# Antibody Fv mutations against a DUF4398 domain-containing protein

The target was a DUF4398 domain-containing protein.

Target sequence: MAGDVKNESSVHVALMLYKARALRTLGLNTAAREVLTAALRKKRGRSEELLRALRYERACLYEDLGQHRRARSEFEKLYAEAPDYEDVAKRLGL

Starting Fv: VH: EVQLVESGGGLVQPGGSLKLSCAASGFTFSDSAMNWVRQAPGKGLEWVARIRDKPYRYDTYYADSVKDRFTISRDDSKNTAYLQMNNLKTEDTAVYYCAREPYGYLHAFDYWGQGTLVTVSS VL: QTVVTQEPSLTVSPGGTVTLTCGSSTGAITSSFFVNWVQQKPGQAPRGLIGTLDNKLSGTPARFSGSLLGGKAALTLSGVQPEDEAEYYCLLTYGGGYVFGGGTKLTVL

A model of the two together, with the target as the first chain:
């Protein structure tokens, strides 16, 4: 039904994370960032852990694309939520 | 055919060091993250360390139990991952496996080596 | 520290159906994206069985399926065979690394 299509499922968001990671392996970092940005526009109905994974991956892409202020801002938010998430503390120099 | 072959295990005294190798063949090694997983005798699997591929700048991650004592590394030109183990303790006694984490199955350990035994005993 | 909990052992008759579960101390598992399953037969190295999004890995028999069940990950074997006697581990992501469950020893009698 249309309501389920409007509320992207956890499966669809997980596939977008998979797609972004594949694009990154191909060296297509700008495309990967855009996939993650689009995936992050829809937060309703999604697990906090999945959203955090998308935000982390995009922050890493900001860093690789030279958008260091954006990357740091995102890592600081992730750190405030979960100080031991991934390697966020290391990326912040802590 | 995907193959992973661990080597470098042996008997070592507490406080000693060993370096394990994982020789890979049958796939594009540089496209995969690599992991070490250990299994103490009669026990379950314990994840030890992870090293990512080049697009992720070879980032490394460690279980708390081995942090600051173990170092995972890789040499893509030799299709080989390594685990440098320092300041070994008796609780590090285990069979050590390397496992492939293919890019298309991120977080999946699809192929494993046969393991190499590390015994830490006085 | 995250603890991943599995039934220590289960028994099933050949041809039967059994479901193994995998729960996380951090809360309900709401997506199979972060869940993987590994099989280890007696005396053998482990092998990957089910990957992300409940995808069967190469060589995984059709009788194995992954799913979510009541806030836990689940592995269901339908039409169990004697060769399925093994230890089954779930594997979750956490902190940039992984956490294995304690494993379920499946006995086929």
């Amino acid at each position: 039904m249309a309501g389920d299509v409007k509320n992207e499922s956890s499966v669809h968001v997980a596939l977008m994370l998979y797609k972004a990671r594949a694009l990154r392996t191909l060296g297509l970092n700008t495309a990967a960032r855009e996939v993650l940005t689009a995936a992050l526009r829809k937060k309703r109905g999604r697990s906090e852990e999945l959203l955090r994974a998308l935000r982390y991956e995009r922050a890493c892409l900001y860093e690789d694309l030279g958008q260091h202020r954006r990357a740091r801002s995102e890592f600081e938010k992730l750190y405030a939520e979960a100080p031991d998430y991934e390697d966020v503390a290391k990326r912040l120099g802590l | 055919e995907v193959q992973l072959v661990e080597s470098g295990g042996g008997l070592v005294q507490p406080g000693g060091s060993l370096k394990l190798s994982c020789a890979a063949s049958g796939f594009t090694f540089s496209d995969s993250a690599m992991n070490w997983v250990r299994q103490a005798p009669g026990k379950g699997l314990e994840w030890v360390a992870r090293i990512r591929d080049k697009p992720y700048r070879y980032d490394t991650y460690y279980a708390d139990s081995v942090k600051d004592r173990f170092t995972i590394s890789r040499d893509d030109s030799k299709n080989t991952a390594y685990l440098q183990m320092n300041n070994l303790k008796t609780e590090d006694t285990a069979v050590y496996y390397c496992a492939r984490e293919p890019y298309g199955y991120l977080h999946a350990f699809d192929y494993w080596g046969q393991g190499t035994l590390v015994t830490v005993s006085s | 520290q995250t603890v991943v909990t599995q039934e220590p052992s289960l028994t099933v008759s050949p041809g039967g159906t059994v479901t193994l579960t995998c729960g996380s101390s951090t809360g309900a598992i709401t997506s199979s994206f972060f869940v993987n399953w590994v099989q280890q037969k007696p005396g053998q190295a482990p092998r990957g069985l089910i990957g992300t999004l409940d995808n069967k890995l190469s060589g995984t028999p059709a009788r194995f399926s992954g799913s979510l069940l009541g806030g836990k990950a689940a592995l269901t074997l339908s039409g169990v065979q004697p060769e399925d006697e093994a230890e089954y581990y779930c594997l979750l992501t956490y902190g940039g690394g992984y956490v294995f469950g304690g494993g379920t020893k499946l006995t086929v009698l």

Nothing here was measured in a laboratory: the structures were predicted, and each effect was judged by how the model scored the interface.

## Step 1: heavy Y103N and light T30I

Heavy Y103N with light T30I (each chain is numbered sequentially) reduced predicted binding. Heavy Y103, in CDR-H3, had rested against target R21, A22 and T25 and hydrogen-bonded to the backbone of the first two. Light T30, in CDR-L1, had only grazed target S10 and S47. The double mutant could not be placed reliably on the target, and neither mutation could be blamed alone. The starting Fv remained the parent sequence.

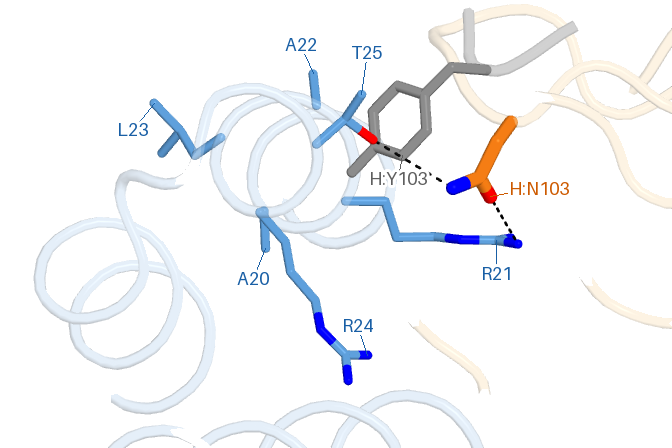
Heavy Y103N beside target A20 to T25, with the old side chain in gray, the new one in orange and target residues in blue. Dashes in these pictures mark polar contacts in a single prediction; a bond that most other predictions lack is treated as absent in the text.

## Step 2: heavy L106G

Heavy L106G caused a large predicted loss and was dropped. This CDR-H3 leucine had lain against target R21, and with glycine the model found no convincing bound arrangement. Leucine can cover the hydrocarbon stem of an arginine, whereas glycine offers no side chain and loosens a loop. Either effect may have contributed.

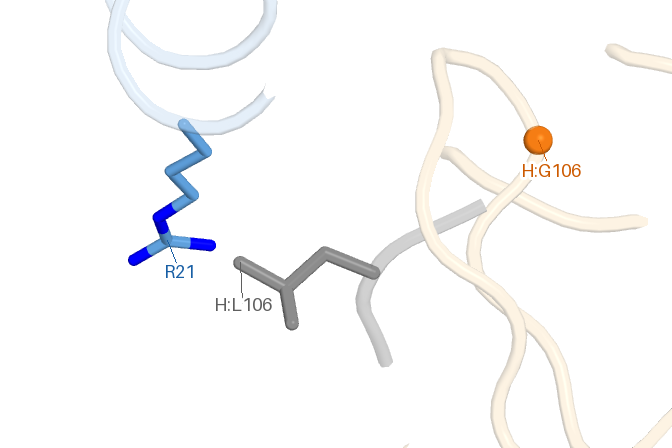
Heavy L106G near target R21, with the variant laid onto the parent's pose.

## Step 3: heavy Y103S

With heavy Y103S, predicted binding was essentially unchanged. Serine kept none of the tyrosine's contacts with target R21, A22 and T25. The Fv also shifted, and light F33 lost its contact with target L17. These losses did not explain the neutral result, though they suggested that the tyrosine contributed little in this pose. The parent sequence was retained.

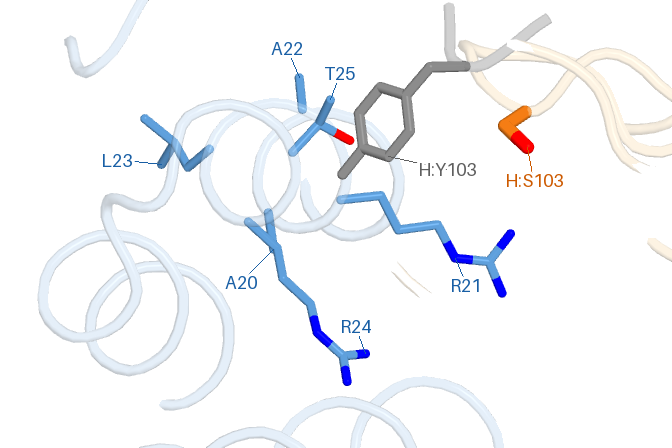
Heavy Y103S alongside target residues A20 to T25.

## Step 4: heavy Y103H

Heavy Y103H was about level with the parent sequence by the score and was not adopted. Histidine preserved the hydrogen bond to the target R21 backbone and added one to target T25, but lacked the tyrosine's packing. A small polar ring apparently served as well as a larger one in this arrangement.

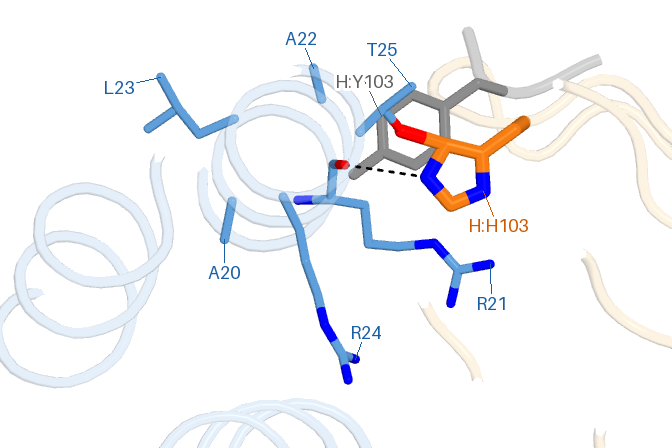
Heavy Y103H with the target stretch that includes R21, A22 and T25.

## Step 5: light L53T

Light L53T improved predicted binding and entered the parent sequence. The CDR-L2 leucine had touched target A14, while threonine made no consistent contact. Elsewhere, light Y94 settled against target D84 and light F33 left target L17. The benefit was therefore probably indirect, perhaps through a small change in how the light chain sat on the target.

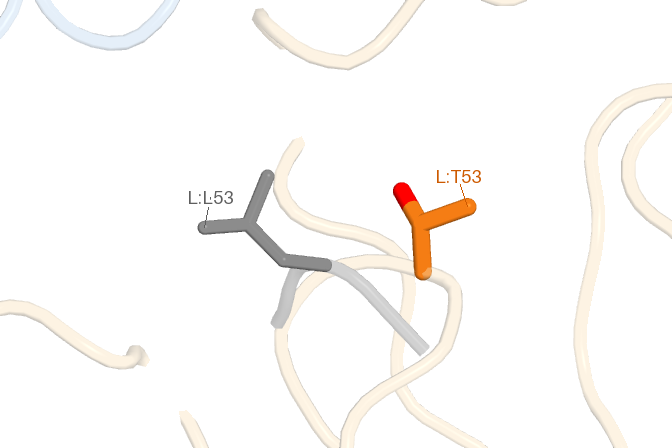
Light L53T, with the earlier binder laid onto the variant's pose and no target residue near enough to draw.

## Step 6: heavy P55H and light F34I

Combining heavy P55H and light F34I made the Fv far less likely to bind, by the model. Heavy P55 in CDR-H2 had formed a hydrogen bond through its backbone to target R24, and light F34 in CDR-L1 had leaned on target Y85 and E86. No dependable pose emerged for the variant. Losing proline's rigidity or phenylalanine's flat face could each have been responsible, and both mutations were discarded.

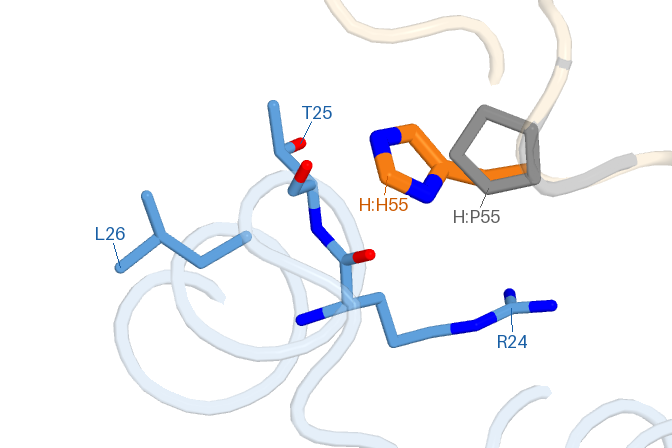
Heavy P55H overlaid on the parent's pose, near target R24, T25 and L26.

## Step 7: light F33N and light G95N

Light F33N and G95N together gave a predicted gain, and both were carried forward. In CDR-L1, F33 had lacked a stable partner, whereas N33 hydrogen-bonded to target D84, a natural pairing of amide and carboxylate. In CDR-L3, G95 had made backbone-to-backbone hydrogen bonds with target D84 and E86, and N95 kept only the latter.

The Fv also moved. Heavy D53 gained a salt bridge to target R21, the heavy D31 backbone hydrogen-bonded to the same arginine, and heavy Y103 met target Y18. Heavy R52 no longer sat near the like charge of target R21. Better charge matching plausibly helped, although neither mutation could be credited separately.

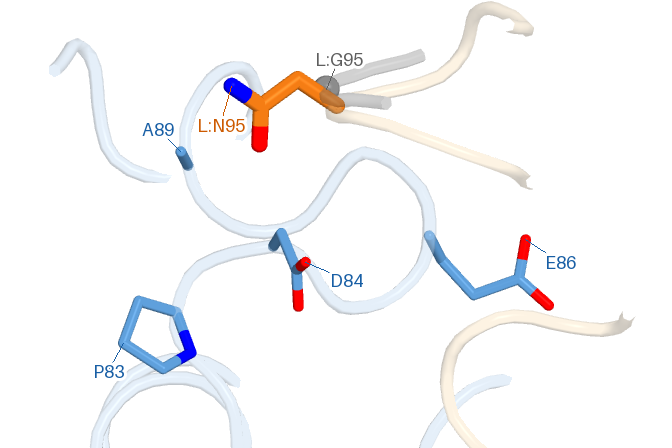
Light G95N among target P83, D84, E86 and A89.

## Step 8: heavy Y56L and light F34I

Predicted affinity decreased sharply with heavy Y56L plus light F34I, so the pair was set aside. Heavy Y56, in CDR-H2, had both packed against and hydrogen-bonded to target R24 and E57. Leucine, shorter and without a hydroxyl, merely brushed target R24, Y56, E57 and C60. Light I34 kept the phenylalanine's contact with target Y85 but not E86.

In the altered pose, heavy R52 lost its hydrogen bond to target Y56, and heavy Y105 came off target L17. Light F34I had now appeared in two large predicted losses, which made it suspect without isolating its effect.

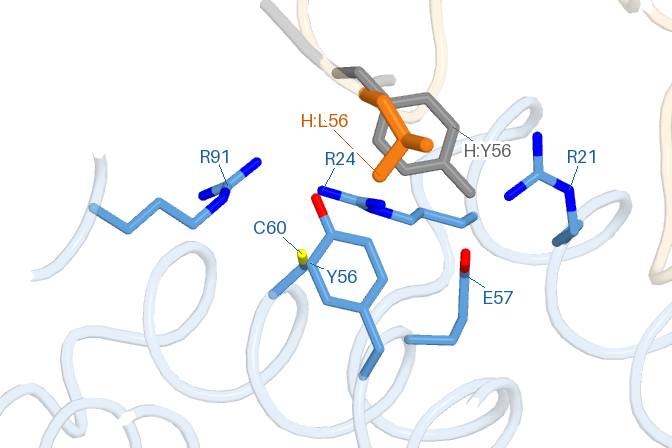
Heavy Y56L facing target R21, R24, Y56, E57, C60 and R91.

## Step 9: light T52K

By the score, light T52K was far inferior, and threonine stayed. This CDR-L2 residue had only skimmed target E49. A lysine might have been expected to pair with that glutamate, yet the model could not settle on a complex. So slight an original contact did not account for the loss; the long, charged side chain may simply not have fitted.

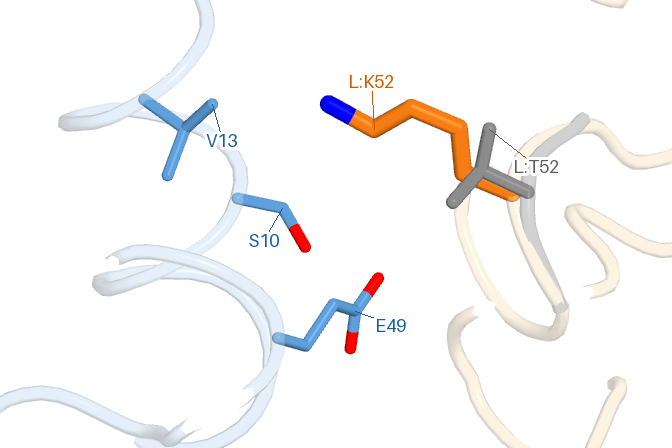
Light T52K superimposed on the parent's pose, with target S10, V13 and E49.

## Step 10: light T53F

Light T53F left predicted affinity about where it was. Unlike threonine, phenylalanine reached the target and lay against its E49 and L50, but the hydrogen bond from light N33 to target D84 disappeared. The two changes may have offset each other. As with the original leucine, a hydrophobic contact from this position brought no evident advantage, and the parent sequence kept threonine.

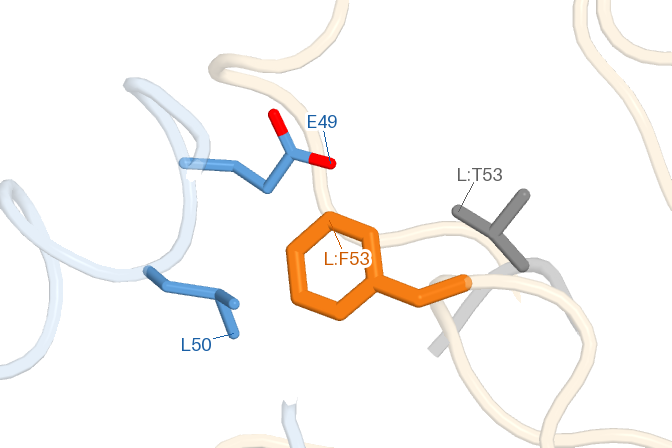
Light T53F next to target E49 and L50.

## Step 11: heavy R52N

A large predicted loss followed heavy R52N, which was rejected. The CDR-H2 arginine had hydrogen-bonded to target Y56 and formed a salt bridge with target D87, despite lying near the positive target R91. The asparagine variant had no trustworthy pose. Although asparagine can hydrogen-bond, it probably lacked the reach and charge that this site called for.

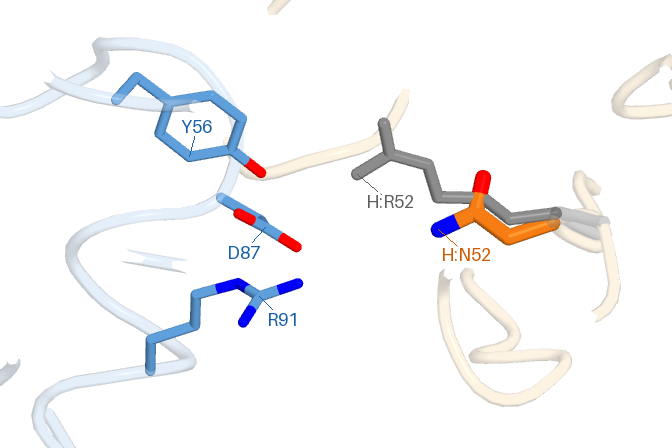
Heavy R52N placed on the parent's pose beside target Y56, D87 and R91.

## Step 12: heavy R52I

Heavy R52I also greatly reduced predicted binding, and arginine was kept. Isoleucine had no polar group to offer target Y56 or D87, and the placement of the Fv was again uncertain. With a polar and a hydrophobic replacement both faring poorly, the arginine's favorable interactions appeared to outweigh any repulsion from target R91.

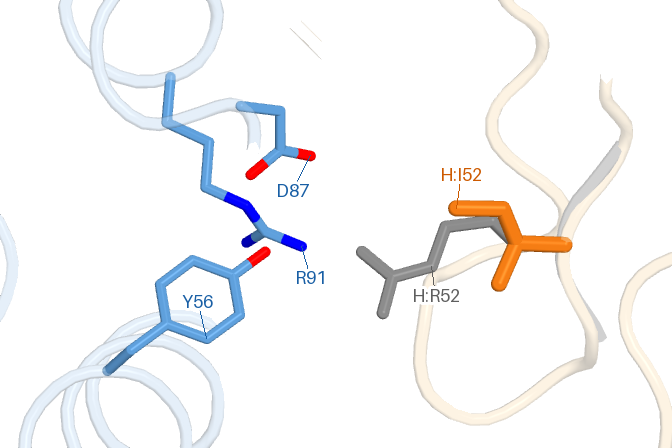
Heavy R52I laid onto the parent's pose, with target Y56, D87 and R91.

## Step 13: light F34R

Predicted affinity increased greatly with light F34R, which joined the parent sequence. Phenylalanine had rested on target Y85 and E86; arginine kept the Y85 contact and formed a salt bridge with E86. Heavy R50 and R52 also gained salt bridges to that glutamate.

There were apparent costs. Heavy E101 now lay near the like charge of target E86, heavy H107 stopped packing there, heavy Y56 stopped packing against target R24, and light S32 lost a hydrogen bond to target R52. Surrounding the glutamate with arginines from both chains seemed to more than compensate.

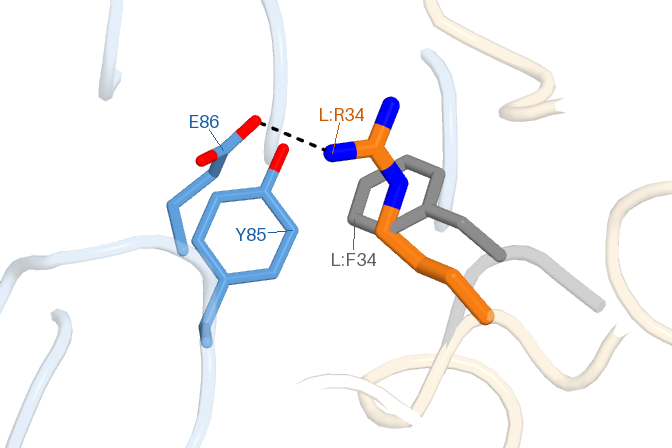
Light F34R beside target Y85 and E86.

## Step 14: heavy Y103D

Heavy Y103D was much less likely to bind, by the model, and was not kept. By now the tyrosine lay against target Y18, R21 and E57 and hydrogen-bonded to E57. Aspartate contacted only target R21, forming a salt bridge, and heavy Y56 gained a hydrogen bond to that arginine. However, heavy D31 and D53 lost their salt bridges to it, and D31 its backbone hydrogen bond too. The new acid seemingly competed for an already satisfied partner while giving up the ring's packing.

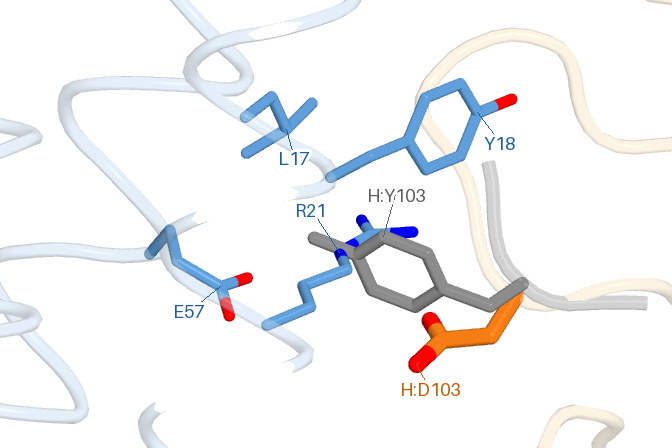
Heavy Y103D among target L17, Y18, R21 and E57.

## Step 15: heavy Y103Q

Heavy Y103Q reduced predicted binding, leaving the parent sequence as it was. Glutamine touched target R21 but not Y18 or E57, and heavy D31 again lost both links to R21. New contacts from heavy Y56 to target R21 and from light N95 to target K90 evidently fell short. Serine had been tolerated here in step 3, so the ring's importance probably depended on the newer pose.

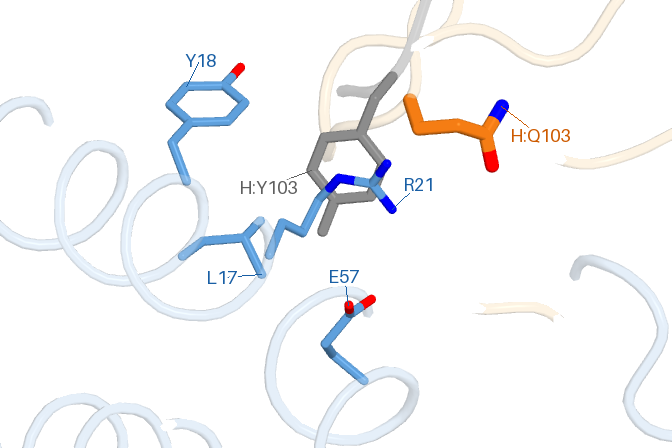
Heavy Y103Q with target L17, Y18, R21 and E57.

## Step 16: heavy Y103F and light S32E

Heavy Y103F with light S32E produced neither a clear predicted gain nor a loss, and the pair was not adopted. Phenylalanine gave up the hydrogen bond to target E57 but preserved the packing and extended it to target L17. In CDR-L1, S32 had touched target R52, whereas E32 lay against target A82 and D84, hydrogen-bonding to the D84 backbone close to that residue's negative charge.

Heavy Y56, light N33 and light N95 also picked up contacts with target R24, D84 and K90, respectively. The result was consistent with the ring mattering more than its hydroxyl, although the mutations could have masked each other.

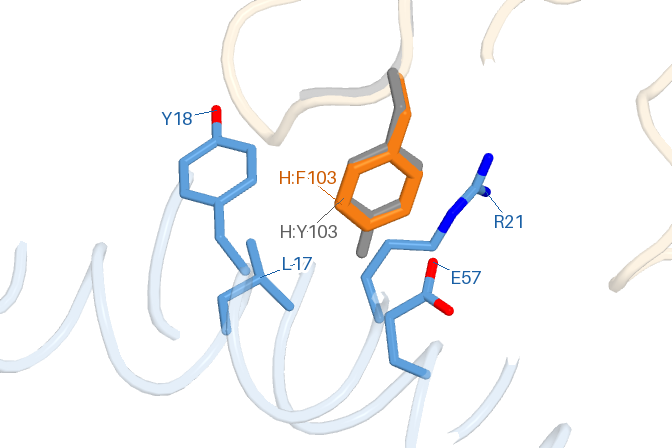
Heavy Y103F near target L17, Y18, R21 and E57.

## The final design and what the target favored

The best design came from step 13. It carried light F33N, F34R, L53T and G95N with an unaltered heavy chain. Its predicted binding was greatly improved over the start, and its interface was modelled with confidence.

Final Fv: VH: EVQLVESGGGLVQPGGSLKLSCAASGFTFSDSAMNWVRQAPGKGLEWVARIRDKPYRYDTYYADSVKDRFTISRDDSKNTAYLQMNNLKTEDTAVYYCAREPYGYLHAFDYWGQGTLVTVSS VL: QTVVTQEPSLTVSPGGTVTLTCGSSTGAITSSNRVNWVQQKPGQAPRGLIGTTDNKLSGTPARFSGSLLGGKAALTLSGVQPEDEAEYYCLLTYNGGYVFGGGTKLTVL

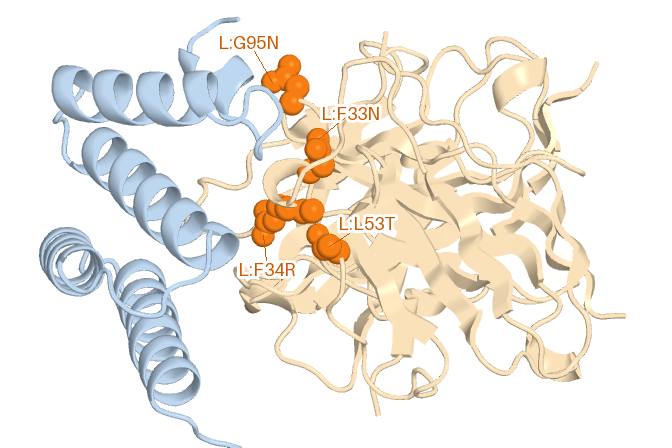
The whole final complex, with the target in pale blue, the binder in pale orange and side chains that differ from the start as orange spheres.

The predictions favored long, positive side chains facing target E86 and D87, above all arginine at light 34 and heavy 52, supported by heavy R50. The target's own arginines were met by acids, with heavy D31 and D53 at R21 and heavy D59 at R91, although these were never varied.

Along the target's helices, the predictions favored an aromatic ring at heavy 103 against target Y18, R21 and E57 in the final pose. They also preferred leucine to glycine at heavy 106 and threonine to leucine at light 53. Heavy P55 and Y56 and light N33 and N95 looked worth keeping, on the evidence of paired mutations only.

The changes to avoid, by the model, were shorter, neutral residues at heavy 52, lysine at light 52, possibly isoleucine at light 34, and an acid at heavy 103 once target R21 already had partners.